# Designing a nanobody against Chitinophaga Immunity protein 50

The site on Immunity protein 50 from Chitinophaga posed a mixed chemical problem: an exposed phenylalanine and nearby methionines lay among acidic side chains and polar loop backbone. A binder had to cover the hydrophobic groups without leaving their polar neighbors buried and unpaired.

Target sequence: MKIKDMITEIIRKYGHFSDALVLGFSFESNVYSSSGKGKIEVLINCMNSENDFEWEKVKLVFEEVMCFRLIENRNTSSVVVNAAMLNHDNGEIVFDFFPLMFNHKLVENPESDFVIRCKRLKYMVV

Starting nanobody (VHH): QVQLQESGGGLVQPGGSLRLSCAASGSNFKDLMVGWYRQDPGKGRELVALIVSDIYIYYAGSVKGRFTISRDNAKNTVYLEMSSLKPEDTAVYYCNARRRRGYVESERFWGQGTQVTVSS

The two are predicted to dock like this:
Amino acid sequence: MKIKDMITEIIRKYGHFSDALVLGFSFESNVYSSSGKGKIEVLINCMNSENDFEWEKVKLVFEEVMCFRLIENRNTSSVVVNAAMLNHDNGEIVFDFFPLMFNHKLVENPESDFVIRCKRLKYMVV
Amino acid sequence: QVQLQESGGGLVQPGGSLRLSCAASGSNFKDLMVGWYRQDPGKGRELVALIVSDIYIYYAGSVKGRFTISRDNAKNTVYLEMSSLKPEDTAVYYCNARRRRGYVESERFWGQGTQVTVSS
Repeated sequence: MKIKDMITEIIRKYGHFSDALVLGFSFESNVYSSSGKGKIEVLINCMNSENDFEWEKVKLVFEEVMCFRLIENRNTSSVVVNAAMLNHDNGEIVFDFFPLMFNHKLVENPESDFVIRCKRLKYMVV
Repeated sequence: QVQLQESGGGLVQPGGSLRLSCAASGSNFKDLMVGWYRQDPGKGRELVALIVSDIYIYYAGSVKGRFTISRDNAKNTVYLEMSSLKPEDTAVYYCNARRRRGYVESERFWGQGTQVTVSS
């Protein structure tokens, strides 16, 4: 399955992660790997549109992380997701948990408090 | 405790239109995720439409393009605008609510249903 097809399927299945809740975040340095790039795992509670919108826990696995930002501000939360943007462009995957809406499309937010850029993404139900 | 009251059902000819209403009480309406299900006798309930969030509305494939769900927070009411009705749309329509975000399992609240009949 091509990366773009998987991204389209994830977004459709979980409805842009609408109303989702981030339960966990971890970063693991991978200095001895061939790329030298780390791995991020995000545990997220989200609704599965293919199962009557029942809640399930999903582990998102980001590999070859190029950069990321996670900022928990005093007056706002970075773990309550209204909608996420997930895109693949120029060989990079961008997952923005706090995107902007522009012309009826979700677009990357330059000031996002939670965004990950990587080369590979996979997910599993836990 | 959440109470839901459906209205707007009735008998309509094929190609006709109806608007269903679901009035909610007993809880803060903004905290509810509200949708419509339908059921033929002896069958399970089918999800027809659900307002998941401000940016994501689900429709069953069989009704997409013909039905529109909307909500009016000032009136604590969710609507289902049904157009181009077919005999296959004949069913009891149920309003369903559940609490938004933060729940691993959410309690579901059901109305008593309203009958929609599309004459052959």

Numbering is sequential along each chain rather than by an antibody scheme, and residues belong to the nanobody unless marked as the target's. All structures and affinity changes were computed, and none was tested experimentally. Each variant was compared with its parent, the best design up to that point, and its mutations were carried forward only if it became the new parent.

1. S53R/Y56V changed two CDR2 residues: S53 had hydrogen-bonded to target S18, and Y56 had rested against target G15 and F53. The pair was expected to reduce affinity greatly, and no reliable binding pose emerged. Crowding by arginine or loss of the aromatic ring may have been responsible.

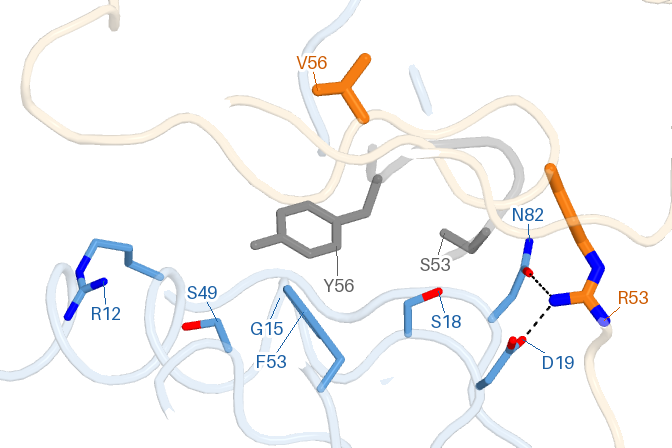
S53R/Y56V near target G15, S18 and F53, with old side chains gray, new ones orange and target residues blue. Here and below, any dashes link polar atoms that lie close in one sampled model; a bond that most other predictions lack is treated as absent in the text.

2. V34M/D54V/I55Y altered two positions without stable target contacts, along with CDR2 residue I55, which lay against target A83 and M101. This variant was expected to enhance affinity and became the parent. Y55 kept both contacts and added target N82, suggesting better surface coverage, although the other mutations could have helped indirectly.

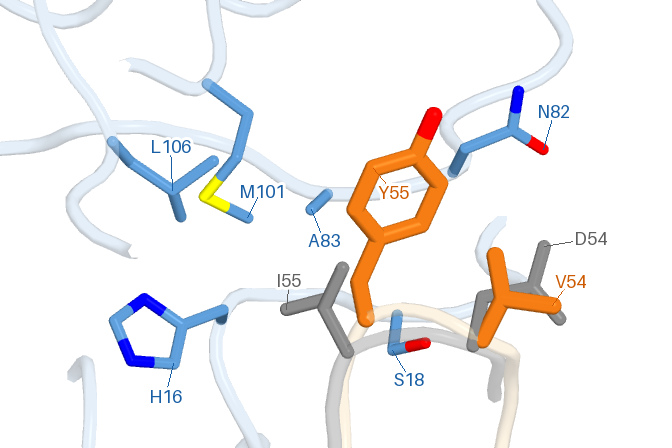
I55Y and D54V, shown with target N82, A83 and M101.

3. In L50I/R98H, CDR2 residue L50 had touched target F53, and CDR3 residue R98 had hydrogen-bonded to the backbone of target D52 and F53. A large reduction in affinity was expected. I50 preserved its contact, but H98 only grazed target F53 and W55. Histidine was probably too short to replace arginine's hydrogen bonds.

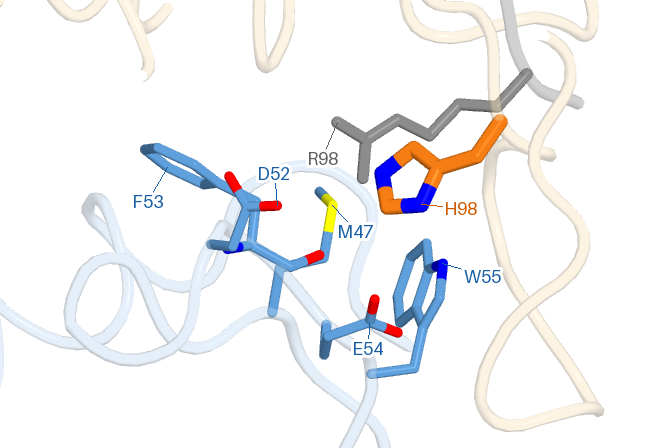
R98H beside target D52, F53 and W55.

4. Y56N/Y58I/R101Q/R108K replaced two tyrosines lying against target F53 and two CDR3 arginines, R101 paired with target D19 and R108 with target D52 and E54. Affinity was expected to fall sharply. The complex could not be modeled confidently, perhaps because aromatic packing and charge pairing were disturbed together.

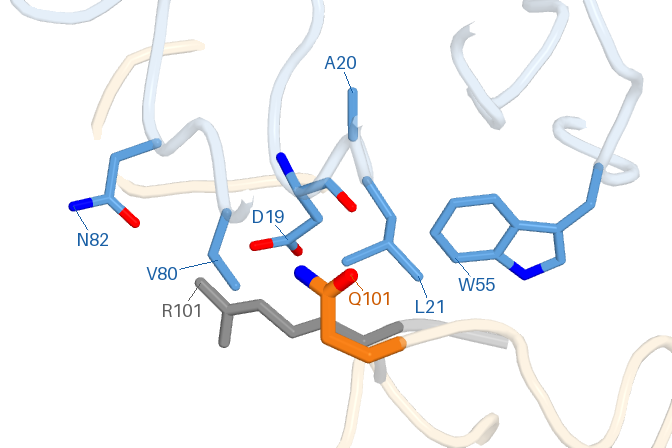
R101Q with target D19, W55 and V80.

5. Y58K/E107P exchanged a CDR2 ring touching target F53 and a CDR3 glutamate with no consistent partner. It was expected to reduce affinity. K58 still reached target F53, and P107 made no stable contact. The contacts left the loss unexplained, though proline may have constrained the loop.

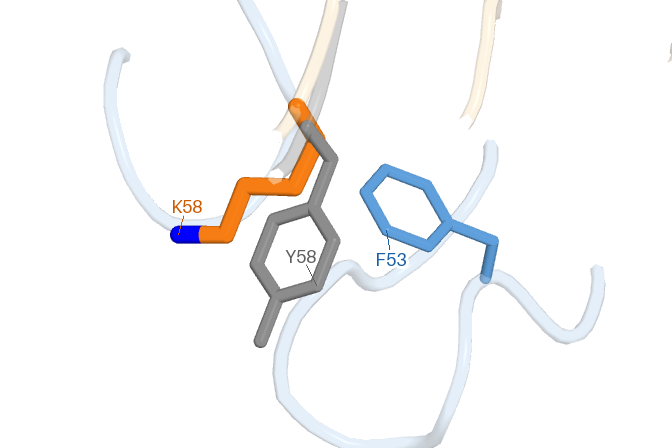
Y58K next to target F53.

6. K30E/Y55I/R101K combined a noncontacting CDR1 position with Y55, which covered target N82, A83 and M101, and R101, which bonded to target D19. Lower affinity was expected. I55 met target H16, A83 and M101, while K101 touched target D19 without the former salt bridge or backbone hydrogen bond. Positive charge alone may not have reproduced arginine's geometry.

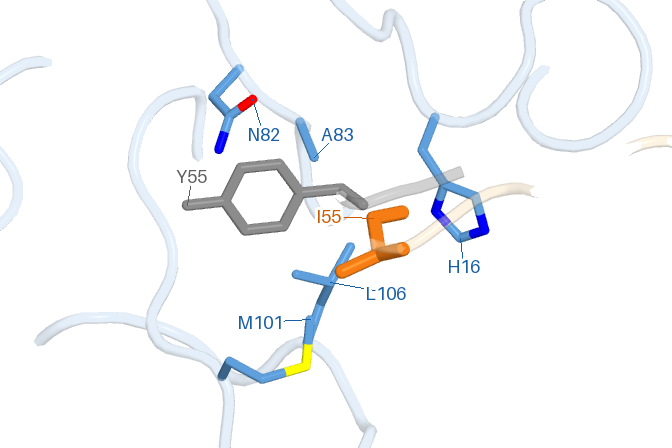
Y55I among target H16, N82, A83 and M101.

7. L50V/S53T/Y56F/Y58K changed three CDR2 residues contacting target F53 and the serine bonded to target S18. The combination was expected to enhance affinity and became the parent. F56 spread across target Y14, G15, S18, M47, S49 and F53, and K58 hydrogen-bonded to the backbone of target S49. V50 stayed against target F53, T53 only brushed target S18, and framework residues Y37 and L47 lost their contacts. K58 had lacked that bond in variant 5, so the mutations probably reseated the loop jointly.

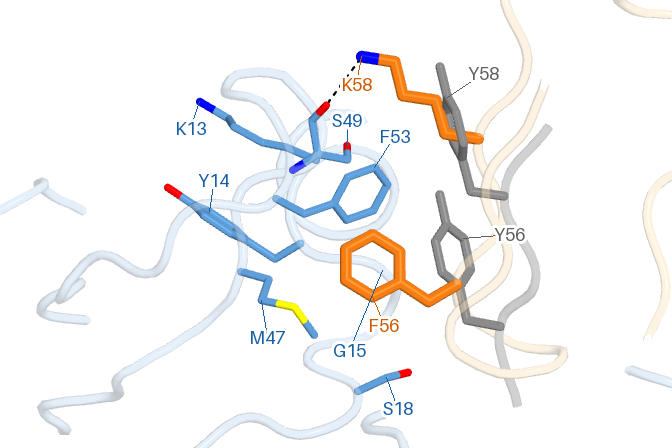
Y56F and Y58K with target Y14, M47, S49 and F53.

8. F56Y/S106T added a hydroxyl to the broadly packed F56 and altered a CDR3 residue without stable contacts. Together they were expected to reduce affinity. Y56 retained the packing and hydrogen-bonded to the backbone of target K13, M47 and S49, while Y55 lost target H16 and R101 lost packing against target D19. The new bonds may not have repaid those losses and the cost of desolvating a hydroxyl.

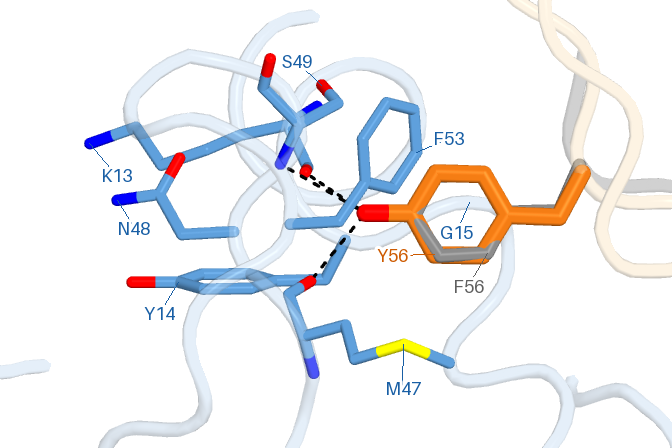
F56Y near target K13, M47 and S49.

9. V50L/Y55I/K58Y restored three starting residues. V50 had touched target F53, Y55 had covered target H16, A83, M101 and L106, and K58 had bonded to target S49. Expected affinity dropped steeply. I55 made only glancing contacts and the bond from position 58 vanished; renewed framework contacts apparently did not compensate.

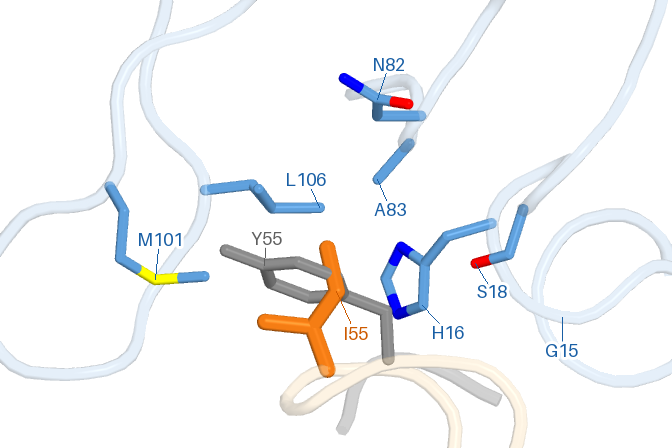
Y55I with target H16, A83, M101 and L106.

10. V52I/R98H enlarged a CDR2 valine lying against target M47 and F53 and replaced the arginine bonded to the backbone of target D52. It was expected to reduce affinity severely, and no dependable pose was found. R98H, shared with variant 3, was a likely contributor, though I52 might also have crowded the site.

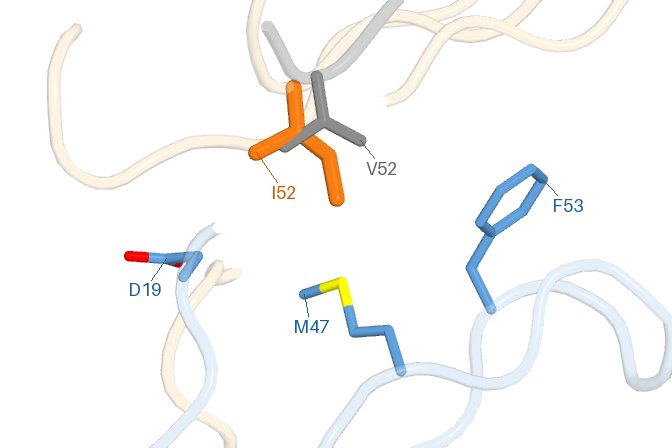
V52I beside target M47 and F53.

11. F56L/K58S/R98K affected the ring spanning target Y14, M47 and F53 and the side chains bonded to the backbone of target S49 and D52. Much weaker affinity was expected. L56 covered less surface and both backbone bonds disappeared, although K98 formed a salt bridge with target E54. The smaller side chains seemed to lack the necessary reach.

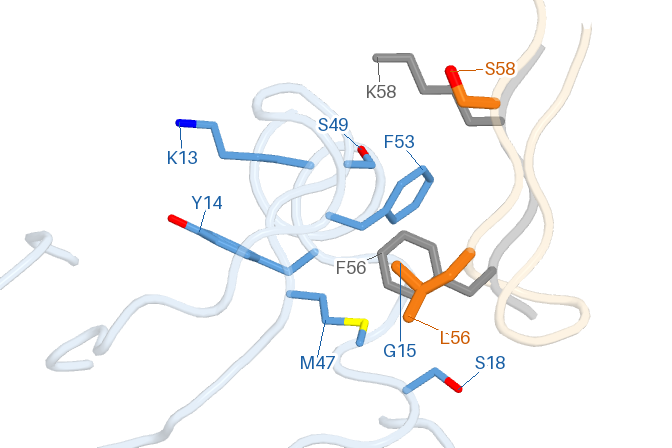
F56L and K58S with target Y14, M47, S49 and F53.

12. Y55S/R100F/R101L/G102Y replaced the ring over target M101, both arginines paired with target D19, and a glycine grazing target W55. These mutations were expected to reduce affinity greatly. The pose was uncertain, plausibly because hydrophobic side chains could not satisfy the aspartate and serine covered little surface.

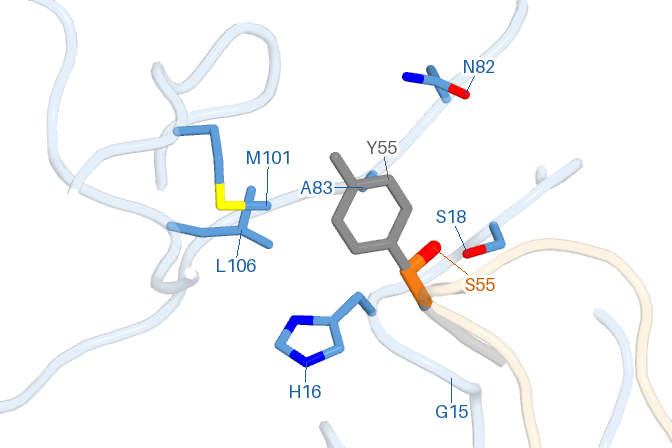
Y55S, overlaid on the parent's pose, near target A83, M101 and L106.

13. Y55I/F56Y changed neighboring rings, the first facing target A83 and M101 and the second target M47 and F53. The expected effect was reduced affinity. Y56 formed the backbone bonds seen in variant 8, while I55 lost target A83. Poorer coverage at position 55 may have contributed.

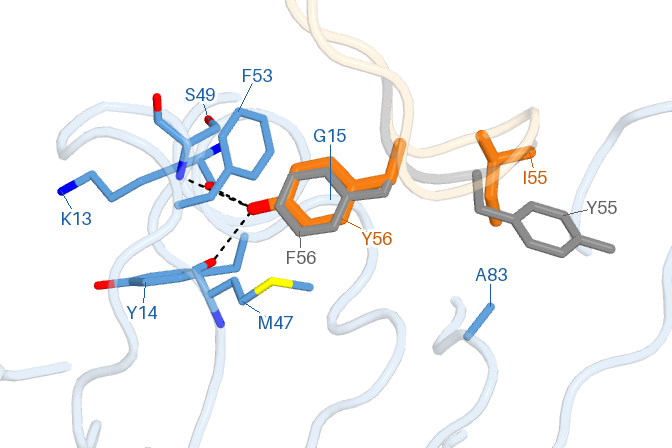
F56Y and Y55I with target K13, M47, S49 and A83.

14. V50L/Y55I/F56Y/K58Y returned three residues around target F53, and the one over target M101, to their starting identities. This was expected to reduce affinity. Framework contacts returned, but positions 56 and 58 no longer reached target S49, and Y56 made no backbone bonds, which suggested that those bonds depended on its neighbors. The loss was milder than in variant 9, which differed only in having F56.

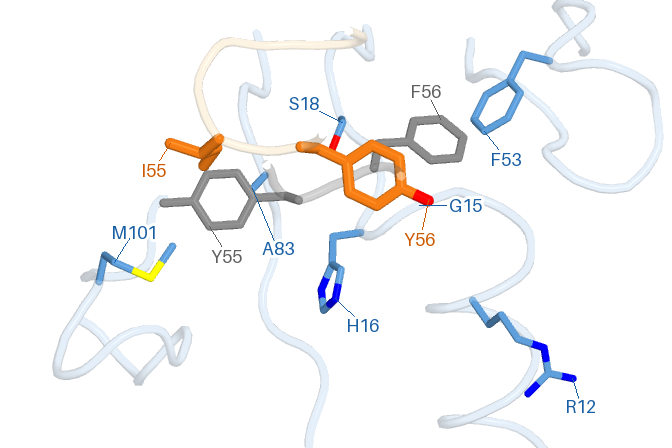
F56Y and Y55I near target G15, H16, F53 and M101.

15. In M33F/Y55F/R98L/R108Y, CDR1 residue M33 had touched target F53, Y55 had covered the patch around target M101, and both arginines had engaged target D52. A large loss of affinity was expected, with no well-defined complex. Removing two partners of the acidic loop was a plausible cause.

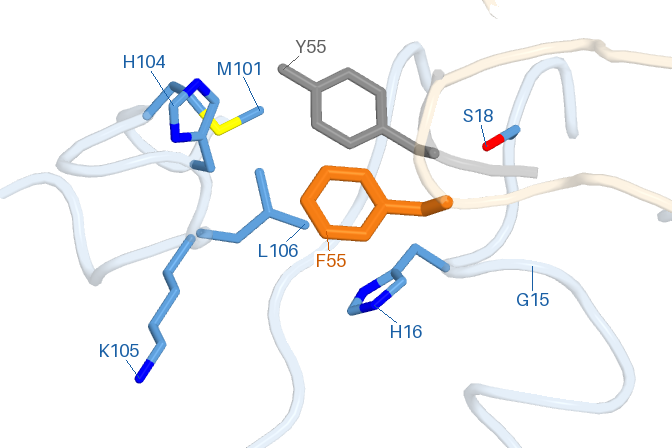
Y55F with target H16, M101 and L106.

16. Y55E/F56L/R101N removed the rings facing target M101 and F53 and an arginine paired with target D19. It was expected to reduce affinity strongly. Modeling settled on no trustworthy pose; lost packing and a more negative binder probably suited this acidic site poorly.

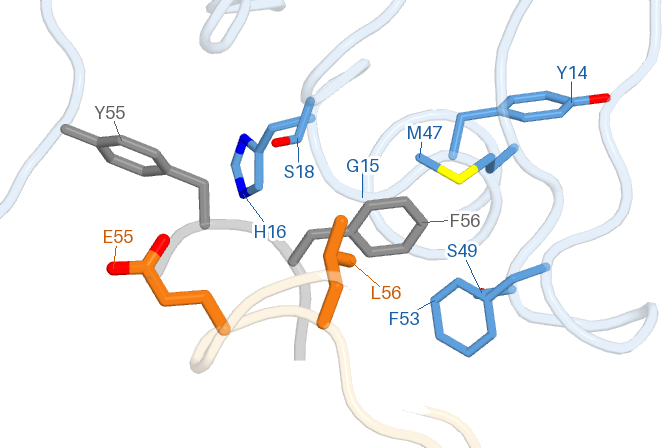
F56L and Y55E near target H16, S18, M47 and F53.

17. F56Y/E105R altered the ring against target M47 and F53 and a CDR3 glutamate lacking stable contacts. Enhanced affinity was expected, and the variant became the parent. R105 formed a salt bridge with target E54, bonded to the backbone of target F53 and lay against target W55. Y56 bonded to the backbone of target K13, M47 and S49. Because F56Y had accompanied losses in variants 8 and 13, the charge reversal was the likelier source of the gain, although it was never tested alone.

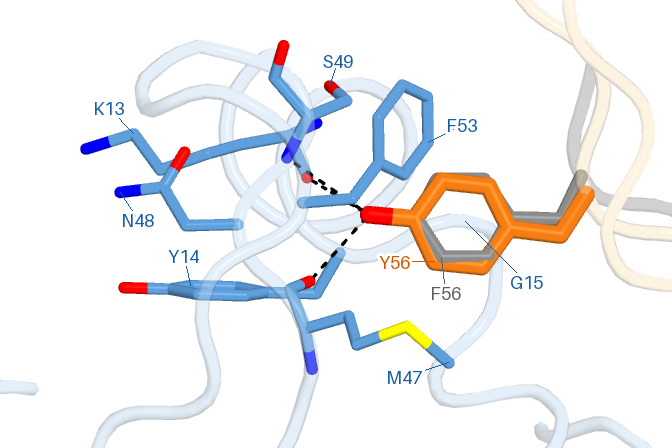
F56Y with target K13, M47, S49 and F53.

18. V50L/T53S/Y55F made conservative changes to residues contacting target F53, target S18, and target N82, A83, M101 and L106, respectively. It was expected to reduce affinity greatly. L50 and S53 kept their partners and F55 traded target N82 for H16, but the pose shifted, and Y56 lost its bond to target K13 and its contact with target Y14. Small changes together appeared to have unseated CDR2.

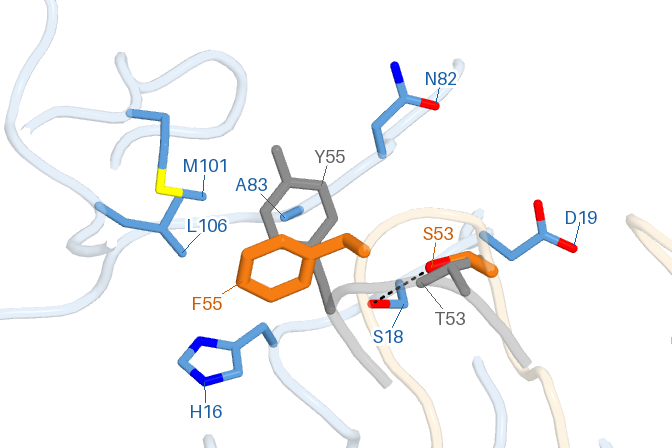
Y55F and T53S near target H16, S18, N82 and M101.

The best design was variant 17, which carried V34M/L50V/S53T/D54V/I55Y/Y58K/E105R relative to the start. Its interface was modeled confidently, and its expected affinity was far higher than that of the starting nanobody.

Final sequence: QVQLQESGGGLVQPGGSLRLSCAASGSNFKDLMMGWYRQDPGKGRELVAVIVTVYYIKYAGSVKGRFTISRDNAKNTVYLEMSSLKPEDTAVYYCNARRRRGYVRSERFWGQGTQVTVSS

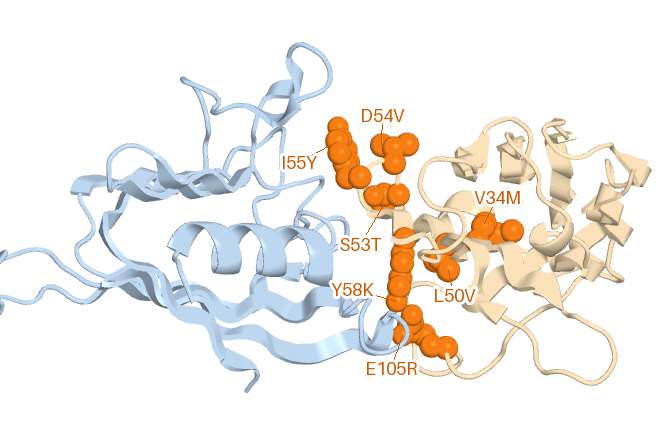
The final complex, with the target pale blue, the binder pale orange and side chains that differ from the start as orange spheres.

The predictions favored a binder that packed with CDR2 and paired charges with CDR3. Hydrophobic M33, V50 and V52 surrounded target F53 together with an aromatic residue at 56, whose hydroxyl bonds did not by themselves ensure a gain. In this setting, K58 reached the backbone of target S49 and T53 bonded to target S18. Tyrosine was preferred at 55, over target A83, M101 and L106: every variant replacing it fared worse, although each carried other mutations.

In CDR3, the predictions favored arginines, probably because they combined reach, charge and backbone hydrogen bonding. R98, R105 and R108 engaged the stretch from target D52 to E54, while R100 and R101 paired with target D19. The models argued against shortening or neutralizing the arginines, replacing the rings at 55 and 56 with smaller side chains, and assuming that conservative CDR2 mutations would be harmless in combination.